# Nanobody substitutions against a MaoC-like domain-containing protein

A threonine on a strand of the target, a MaoC-like domain-containing protein from Colwelliaceae, sat at the centre of this site, touched by all three CDRs of the starting nanobody. All structures and binding outcomes here were computed predictions, not assay measurements.

Target sequence: MSKRTFIGDCYSKTIILSKQDIEAGAKALGDTNPIHFDSDAAIKAGYPGIIASGAHTSGLCGGVLTQKFQDSGTFMGLDCSYRFHKAVAADDALTISWKTKRLEPKKSLQGYIAVFSGKMTNSQGELLISARMKVLLRDD

Starting nanobody: EVQLVESGGGLVQPGRSLTLSCAASGFTVGNYQVGWYRQAPGKQRELVAAIVDDRIYYADSVKGRFTISRDNAKNSIYLQMNSLRPEDTALYYCAAQDNKTLIRYWGQGTQVTVSS

Modelled complex:
């Protein structure tokens, strides 16, 4: 069976969220906070303009791992956590990166429990989100 | 083997222009996210310009002066740098990221120095 990842393996993806993407993401997730829709509300709350919903941006982080592994066998999310450090602004370049931190064989499941450490950084290299994801990887 | 080779750097006077080129081999640039980064001494590497799907990003410090482009026929990525300033002095890196494997590749860098 081929190895799907190794400790220290890294994956990244850059995205750009428009104002429209931010609004659509918040709406789809039921996050009605005005700071995701109304620039004046965001400015009054201390931001330079509208910011993305934390639920939206955390989902985007997880989606990168799904994209990496979706075509090579079973990828089943078991546990995830996110920490929000700074707001995610519109029209910035956002880099989501993940690193494989642990791999534990699960013989009975014909696969591995993998733990990934992740982050989202902006174009200036500032940390916006830190993340951890635990998954089951099986070769089907 | 994937390779990215930058060229076109050099010493230029303020206000002048340079074009950086990045020749790619081992993949087709049209299927990748591509970008230019720079790192000045004592500073973090920053993204200067990128083509991400159908969107283009520019750092605020270079908007209106720099233009990123991609030529699929030549399998190359370019950065046109106009109205250069001393603050643009840095080592410039080409980067490309496979949209499927999510592996990012880097060039070796080309030096741009803007000085009188």
């Amino acid at each position: 069976m081929s190895k799907r990842t190794f400790i220290g393996d890294c994956y990244s993806k850059t995205i750009i969220l428009s104002k429209q993407d931010i609004e659509a993401g918040a709406k789809a997730l039921g996050d009605t906070n005005p700071i995701h829709f109304d620039s004046d509300a965001a400015i009054k709350a201390g931001y330079p303009g509208i910011i993305a919903s934390g639920a939206h941006t955390s989902g985007l982080c997880g989606g990168v791992l799904t994209q990496k592994f979706q075509d090579s066998g079973t990828f089943m999310g078991l546990d995830c956590s996110y920490r929000f450090h700074k707001a995610v602004a519109a029209d910035d370049a956002l880099t989501i990166s993940w690193k494989t931190k642990r791999l534990e064989p699960k013989k009975s499941l014909q696969g591995y429990i993998a733990v990934f450490s992740g982050k989202m950084t902006n174009s200036q290299g500032e940390l916006l989100i830190s993340a951890r994801m635990k998954v089951l990887l099986r070769d089907d | 083997e994937v390779q990215l080779v930058e060229s076109g750097g050099g010493l230029v006077q303020p206000g002048r222009s340079l074009t950086l080129s990045c020749a790619a081999s081992g993949f087709t640039v049209g299927n990748y996210q591509v970008g230019w980064y720079r790192q000045a001494p004592g500073k973090q590497r920053e993204l200067v310009a990128a083509i991400v799907d159908d969107r283009i990003y520019y750092a605020d410090s270079v908007k209106g002066r720099f233009t990123i482009s991609r030529d699929n026929a030549k399998n190359s990525i370019y950065l046109q740098m106009n109205s250069l300033r001393p603050e643009d002095t840095a080592l410039y890196y080409c980067a490309a990221q496979d949209n499927k494997t999510l592996i990012r590749y880097w060039g070796q860098g080309t030096q741009v120095t803007v000085s009188s």

Numbering is sequential along each chain, not an antibody scheme, and that threonine is target T14. Residues not labelled as the target's belong to the nanobody.

## Q97E

With Q97E in CDR3, the modelled interface improved greatly. Glutamine had hydrogen-bonded to target S12 and K13. Glutamate still rested against target K13 but bonded to the side chain and backbone of target T14, which may explain the gain. V52 also reached target I15, and R104 bonded to target T95. This variant became the working design.

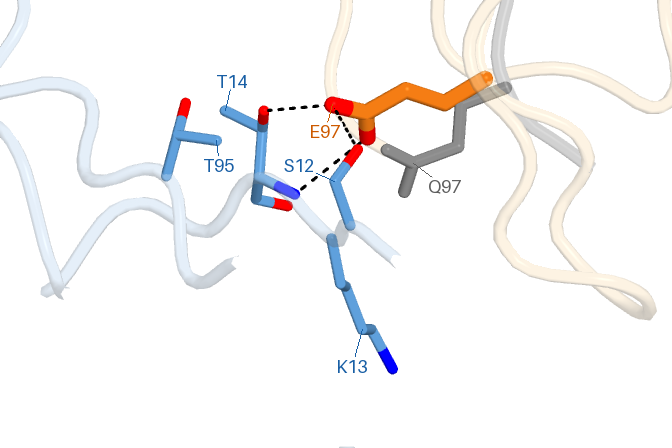
Q97E, with the old side chain gray, the new one orange and target S12, K13, T14 and T95 blue. Dashes in these pictures mark polar contacts in a single prediction; only those that persist from model to model count as bonds in the text.

## Y57H and E97L

Pairing Y57H in CDR2 with E97L ranked far worse than the working design. Histidine stayed against target D92, A93 and S123, trading tyrosine's hydrogen bond to target S123 for one to the target D91 backbone. Leucine, whose side chain cannot hydrogen-bond, touched target S12 and K13 but let go of T14. Either substitution could have been responsible.

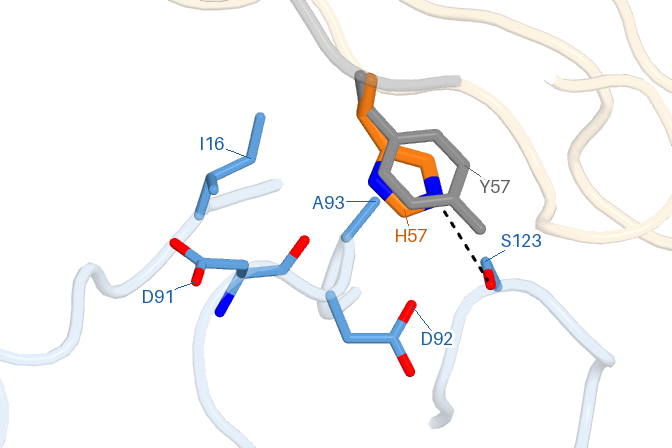
Y57H beside target I16, D91, D92, A93 and S123.

## Y57I

Y57I alone made the modelled interface deteriorate sharply. The nanobody shifted, leaving isoleucine against target C10, away from tyrosine's patch at target D92, A93 and S123. V52 and R55 lost contacts too. A shorter, branched side chain probably could not replace the flat ring.

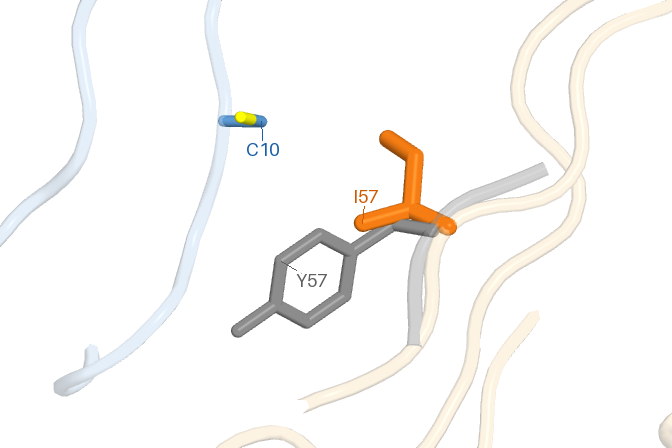
Y57I near target C10, with the old binder laid onto the new pose.

## R55K, Y57F and E97D

Together, R55K, Y57F and E97D ranked better, and all were carried forward. In CDR2, lysine preserved arginine's salt bridge to target D21 and its bond to the target I16 backbone. Phenylalanine kept the ring's packing without the bond to target S123. The shorter aspartate only grazed target S12 and T14, while Q33 gained packing against that threonine. These contacts did not readily explain the gain.

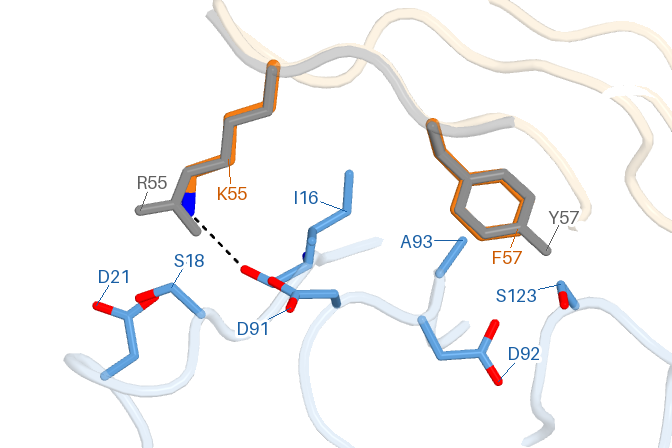
Y57F and R55K among target I16, D21, D92, A93 and S123.

## V52Q and R104Q

V52Q in CDR2 with R104Q in CDR3 was expected to hurt badly. Valine had lain against target T14 and I16, and arginine had hydrogen-bonded to target T14. The variant could not be placed reliably, so the cost of losing a small nonpolar contact could not be separated from that of losing the arginine.

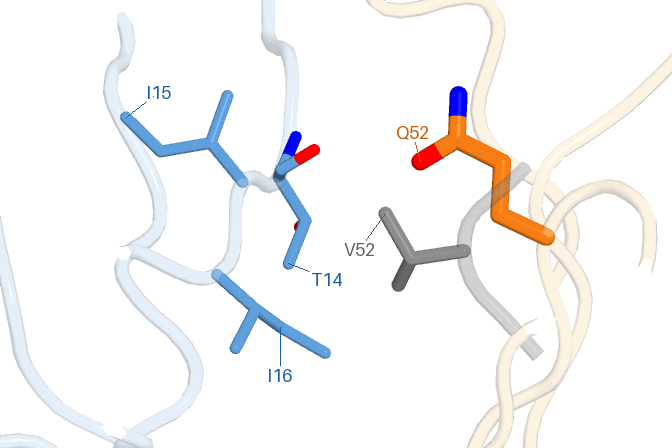
V52Q near target T14, I15 and I16, with the variant laid onto the earlier design's pose.

## L102E and R104T

The CDR3 pair L102E and R104T also ranked far worse. Leucine had nestled against target Y11, Q67 and K68, its backbone paired with that of target S12, while R104 bonded to target T14. No dependable binding geometry emerged. A charge may have suited leucine's niche poorly, though R104T could have contributed.

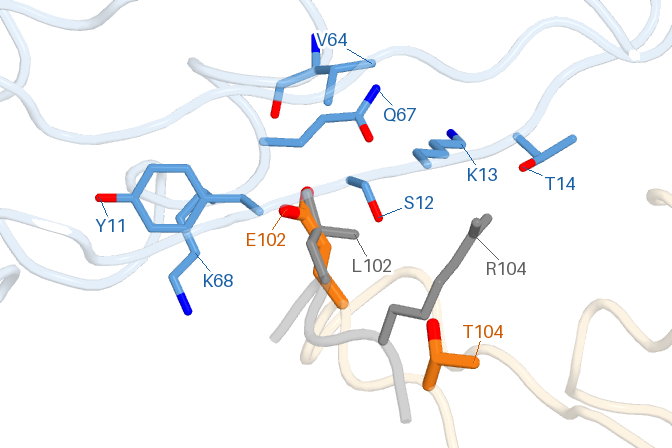
L102E and R104T with target Y11, S12, T14, Q67 and K68.

## Q33M

The modelled interface deteriorated with Q33M in CDR1. Methionine still touched target T14 but lacked glutamine's hydrogen bond to its backbone, and framework Q44 lost its bond to target G125. A new bond from D97 to target T14 apparently did not compensate.

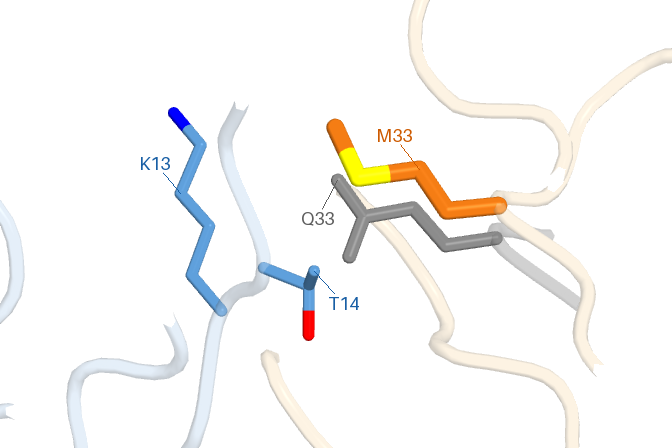
Q33M beside target K13 and T14.

## V52F and K55R

Combining V52F with K55R ranked worse. Phenylalanine touched target T14 and I16, as valine had, but arginine lacked lysine's salt bridge to target D21 and bond to the target I16 backbone. Arginine had made both beside valine earlier, so the bulky ring may have displaced it.

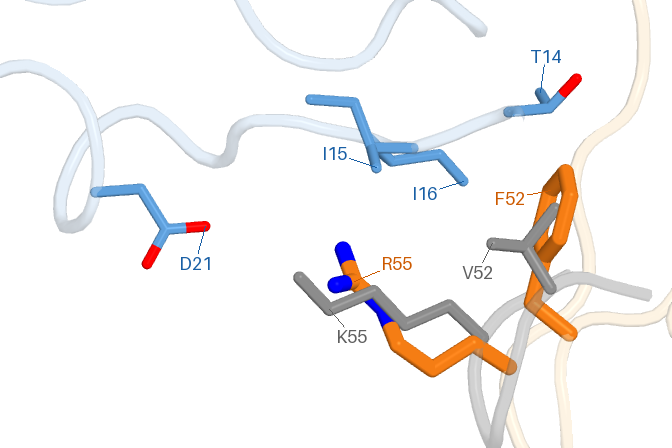
K55R and V52F with target T14, I15, I16 and D21.

## L102N and R104Q

With L102N and R104Q, the modelled interface deteriorated severely. The prediction settled on no trustworthy arrangement, leaving no new contacts to read. Neutral amides had replaced both the leucine against target Y11 and the arginine bonded to target T14, so an added negative side chain was not needed to upset this region.

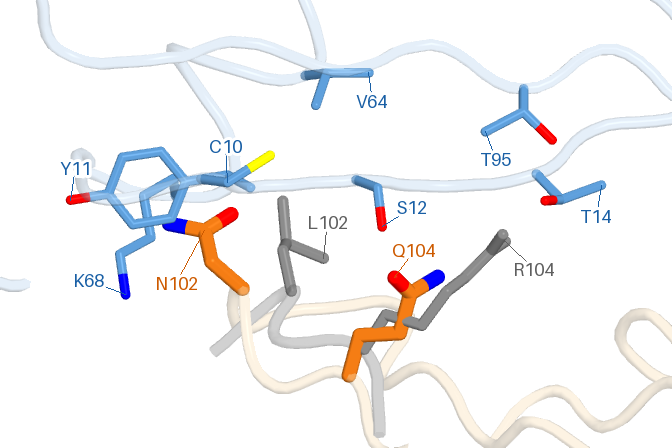
L102N and R104Q near target Y11, S12, T14 and K68, with the variant laid onto the earlier design's pose.

## F57Y

Restoring tyrosine through F57Y was expected to hurt. The ring still covered target D92, A93 and S123 and regained its bond to that serine, while Q33 lost packing against target T14. This isolated a preference for phenylalanine, perhaps because the hydroxyl's bond did not repay the cost of leaving water.

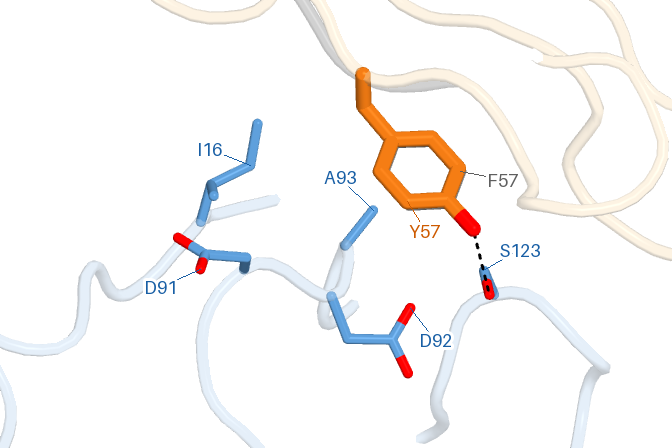
F57Y against target I16, D91, D92, A93 and S123.

## V52L and L102I

The conservative pair V52L and L102I ranked worse. Both new side chains kept their predecessors' contacts, but K55 lost its salt bridge to target D21 and its bond to the target I16 backbone. As with V52F, extra bulk at 52 may have disturbed position 55, although L102I was not tested separately.

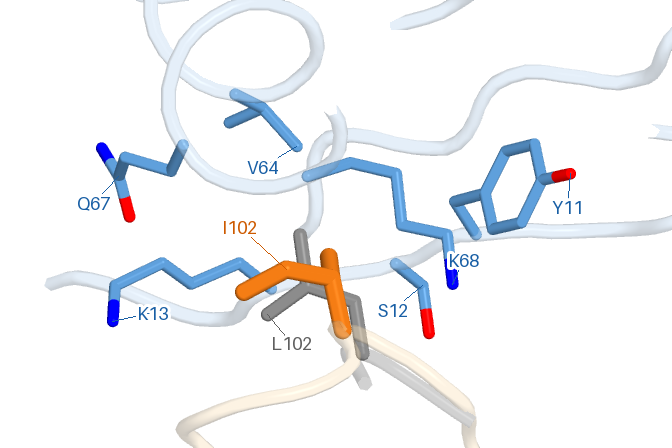
L102I among target Y11, S12, Q67 and K68.

## Q33S, V52D and T101Q

Q33S, V52D and T101Q together were expected to hurt considerably. Serine scarcely reached target T14, where glutamine had bonded. Aspartate gave up valine's contact with target T14 and bonded to the target I16 backbone, while Q101 in CDR3 added a bond to target K68. Q44 and N99 lost bonds elsewhere. The new polar contacts may not have offset poorer packing around the threonine.

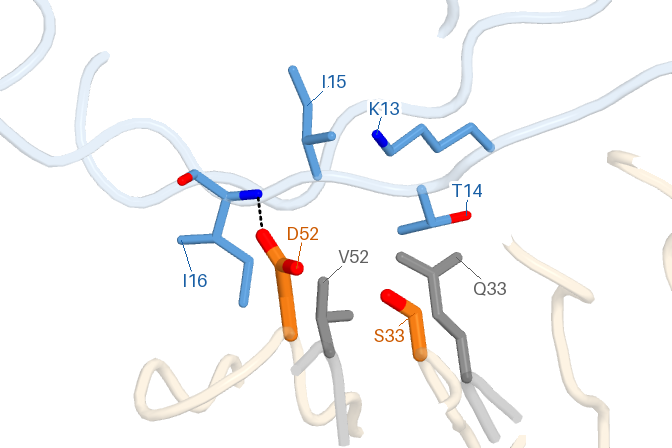
V52D and Q33S beside target K13, T14, I15 and I16.

## Q33M and D97E

The modelled interface improved when Q33M came with D97E, and both entered the working design. Methionine again gave up the bond to the target T14 backbone. Glutamate, reaching further than aspartate, bonded to that backbone and to the side chains of target S12 and T14. Y32 also engaged target K13 and T14, and N99 added a bond to target Q67. Since Q33M alone had ranked worse, the gain pointed to glutamate, at least beside methionine.

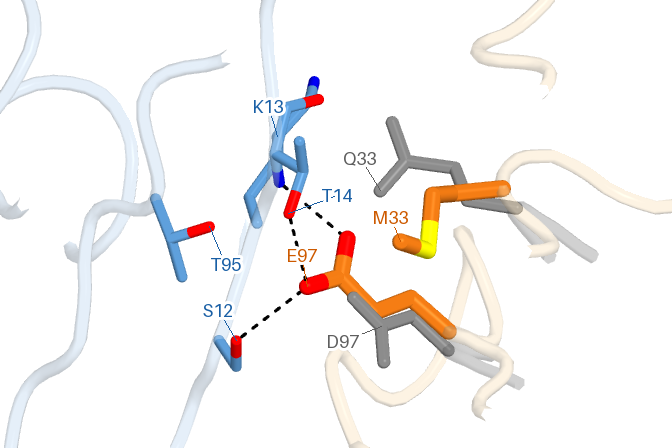
D97E and Q33M with target S12, K13, T14 and T95.

## Y32F and F57Q

Y32F in CDR1 plus F57Q ranked far worse. Without its hydroxyl, residue 32 lost its bond to the target T14 backbone and made no lasting contact. Glutamine bonded to the target D91 backbone but abandoned target A93 and S123. Both losses plausibly mattered.

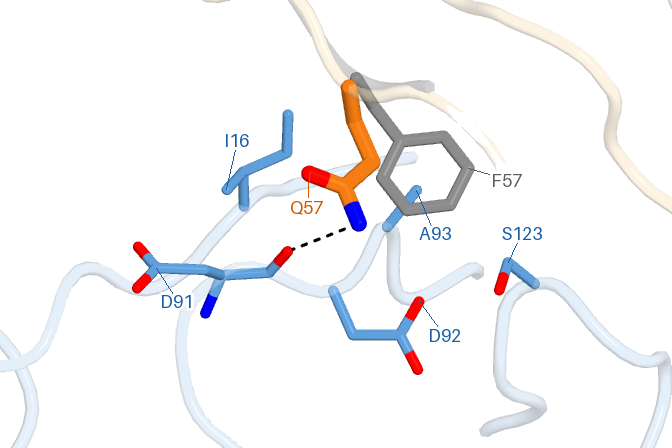
F57Q near target I16, D91, D92, A93 and S123.

## L102H

On its own, L102H was expected to hurt. Histidine kept the backbone pairing with target S12 and the packing against target Y11, Q67 and K68, but no longer touched target K13. Y32 and N99 lost hydrogen bonds as well, suggesting that the polar ring fitted less well than leucine.

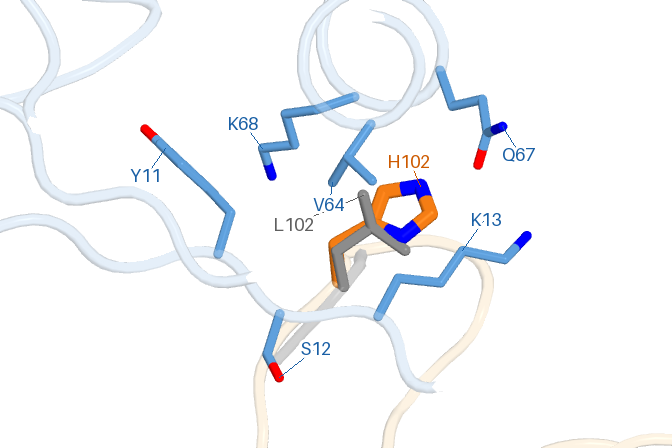
L102H among target Y11, S12, K13, Q67 and K68.

## The final design and what the target wants

The best design carried Q33M, R55K, Y57F and Q97E. It ranked far better than the start, with a confidently predicted interface.

Final sequence: EVQLVESGGGLVQPGRSLTLSCAASGFTVGNYMVGWYRQAPGKQRELVAAIVDDKIFYADSVKGRFTISRDNAKNSIYLQMNSLRPEDTALYYCAAEDNKTLIRYWGQGTQVTVSS

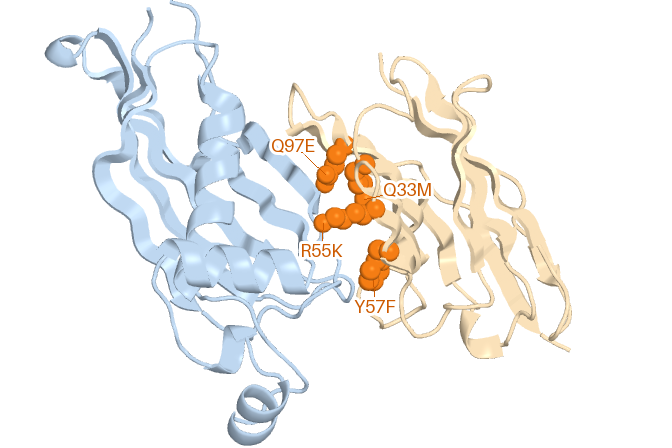
The final complex, with the target pale blue, the binder pale orange and side chains that differ from the start as orange spheres.

The predictions favored a binder that gripped the target strand around S12 and T14, with glutamate at 97 supported by hydrogen bonds from Y32 and R104. Nonpolar packing flanked those bonds: leucine at 102 against target Y11 and K68, a small valine at 52 against target T14 and I16, and phenylalanine at 57 over target D92, A93 and S123. Lysine or arginine at 55 could bridge to target D21. Methionine at 33 was carried along without showing a benefit of its own.

The predictions disfavored giving up the phenyl ring at 57, enlarging 52, or making 52 or 102 polar. Replacing R104 also went with poor rankings, but substitutions at 52 and 104 always came alongside others, so those cautions are less certain.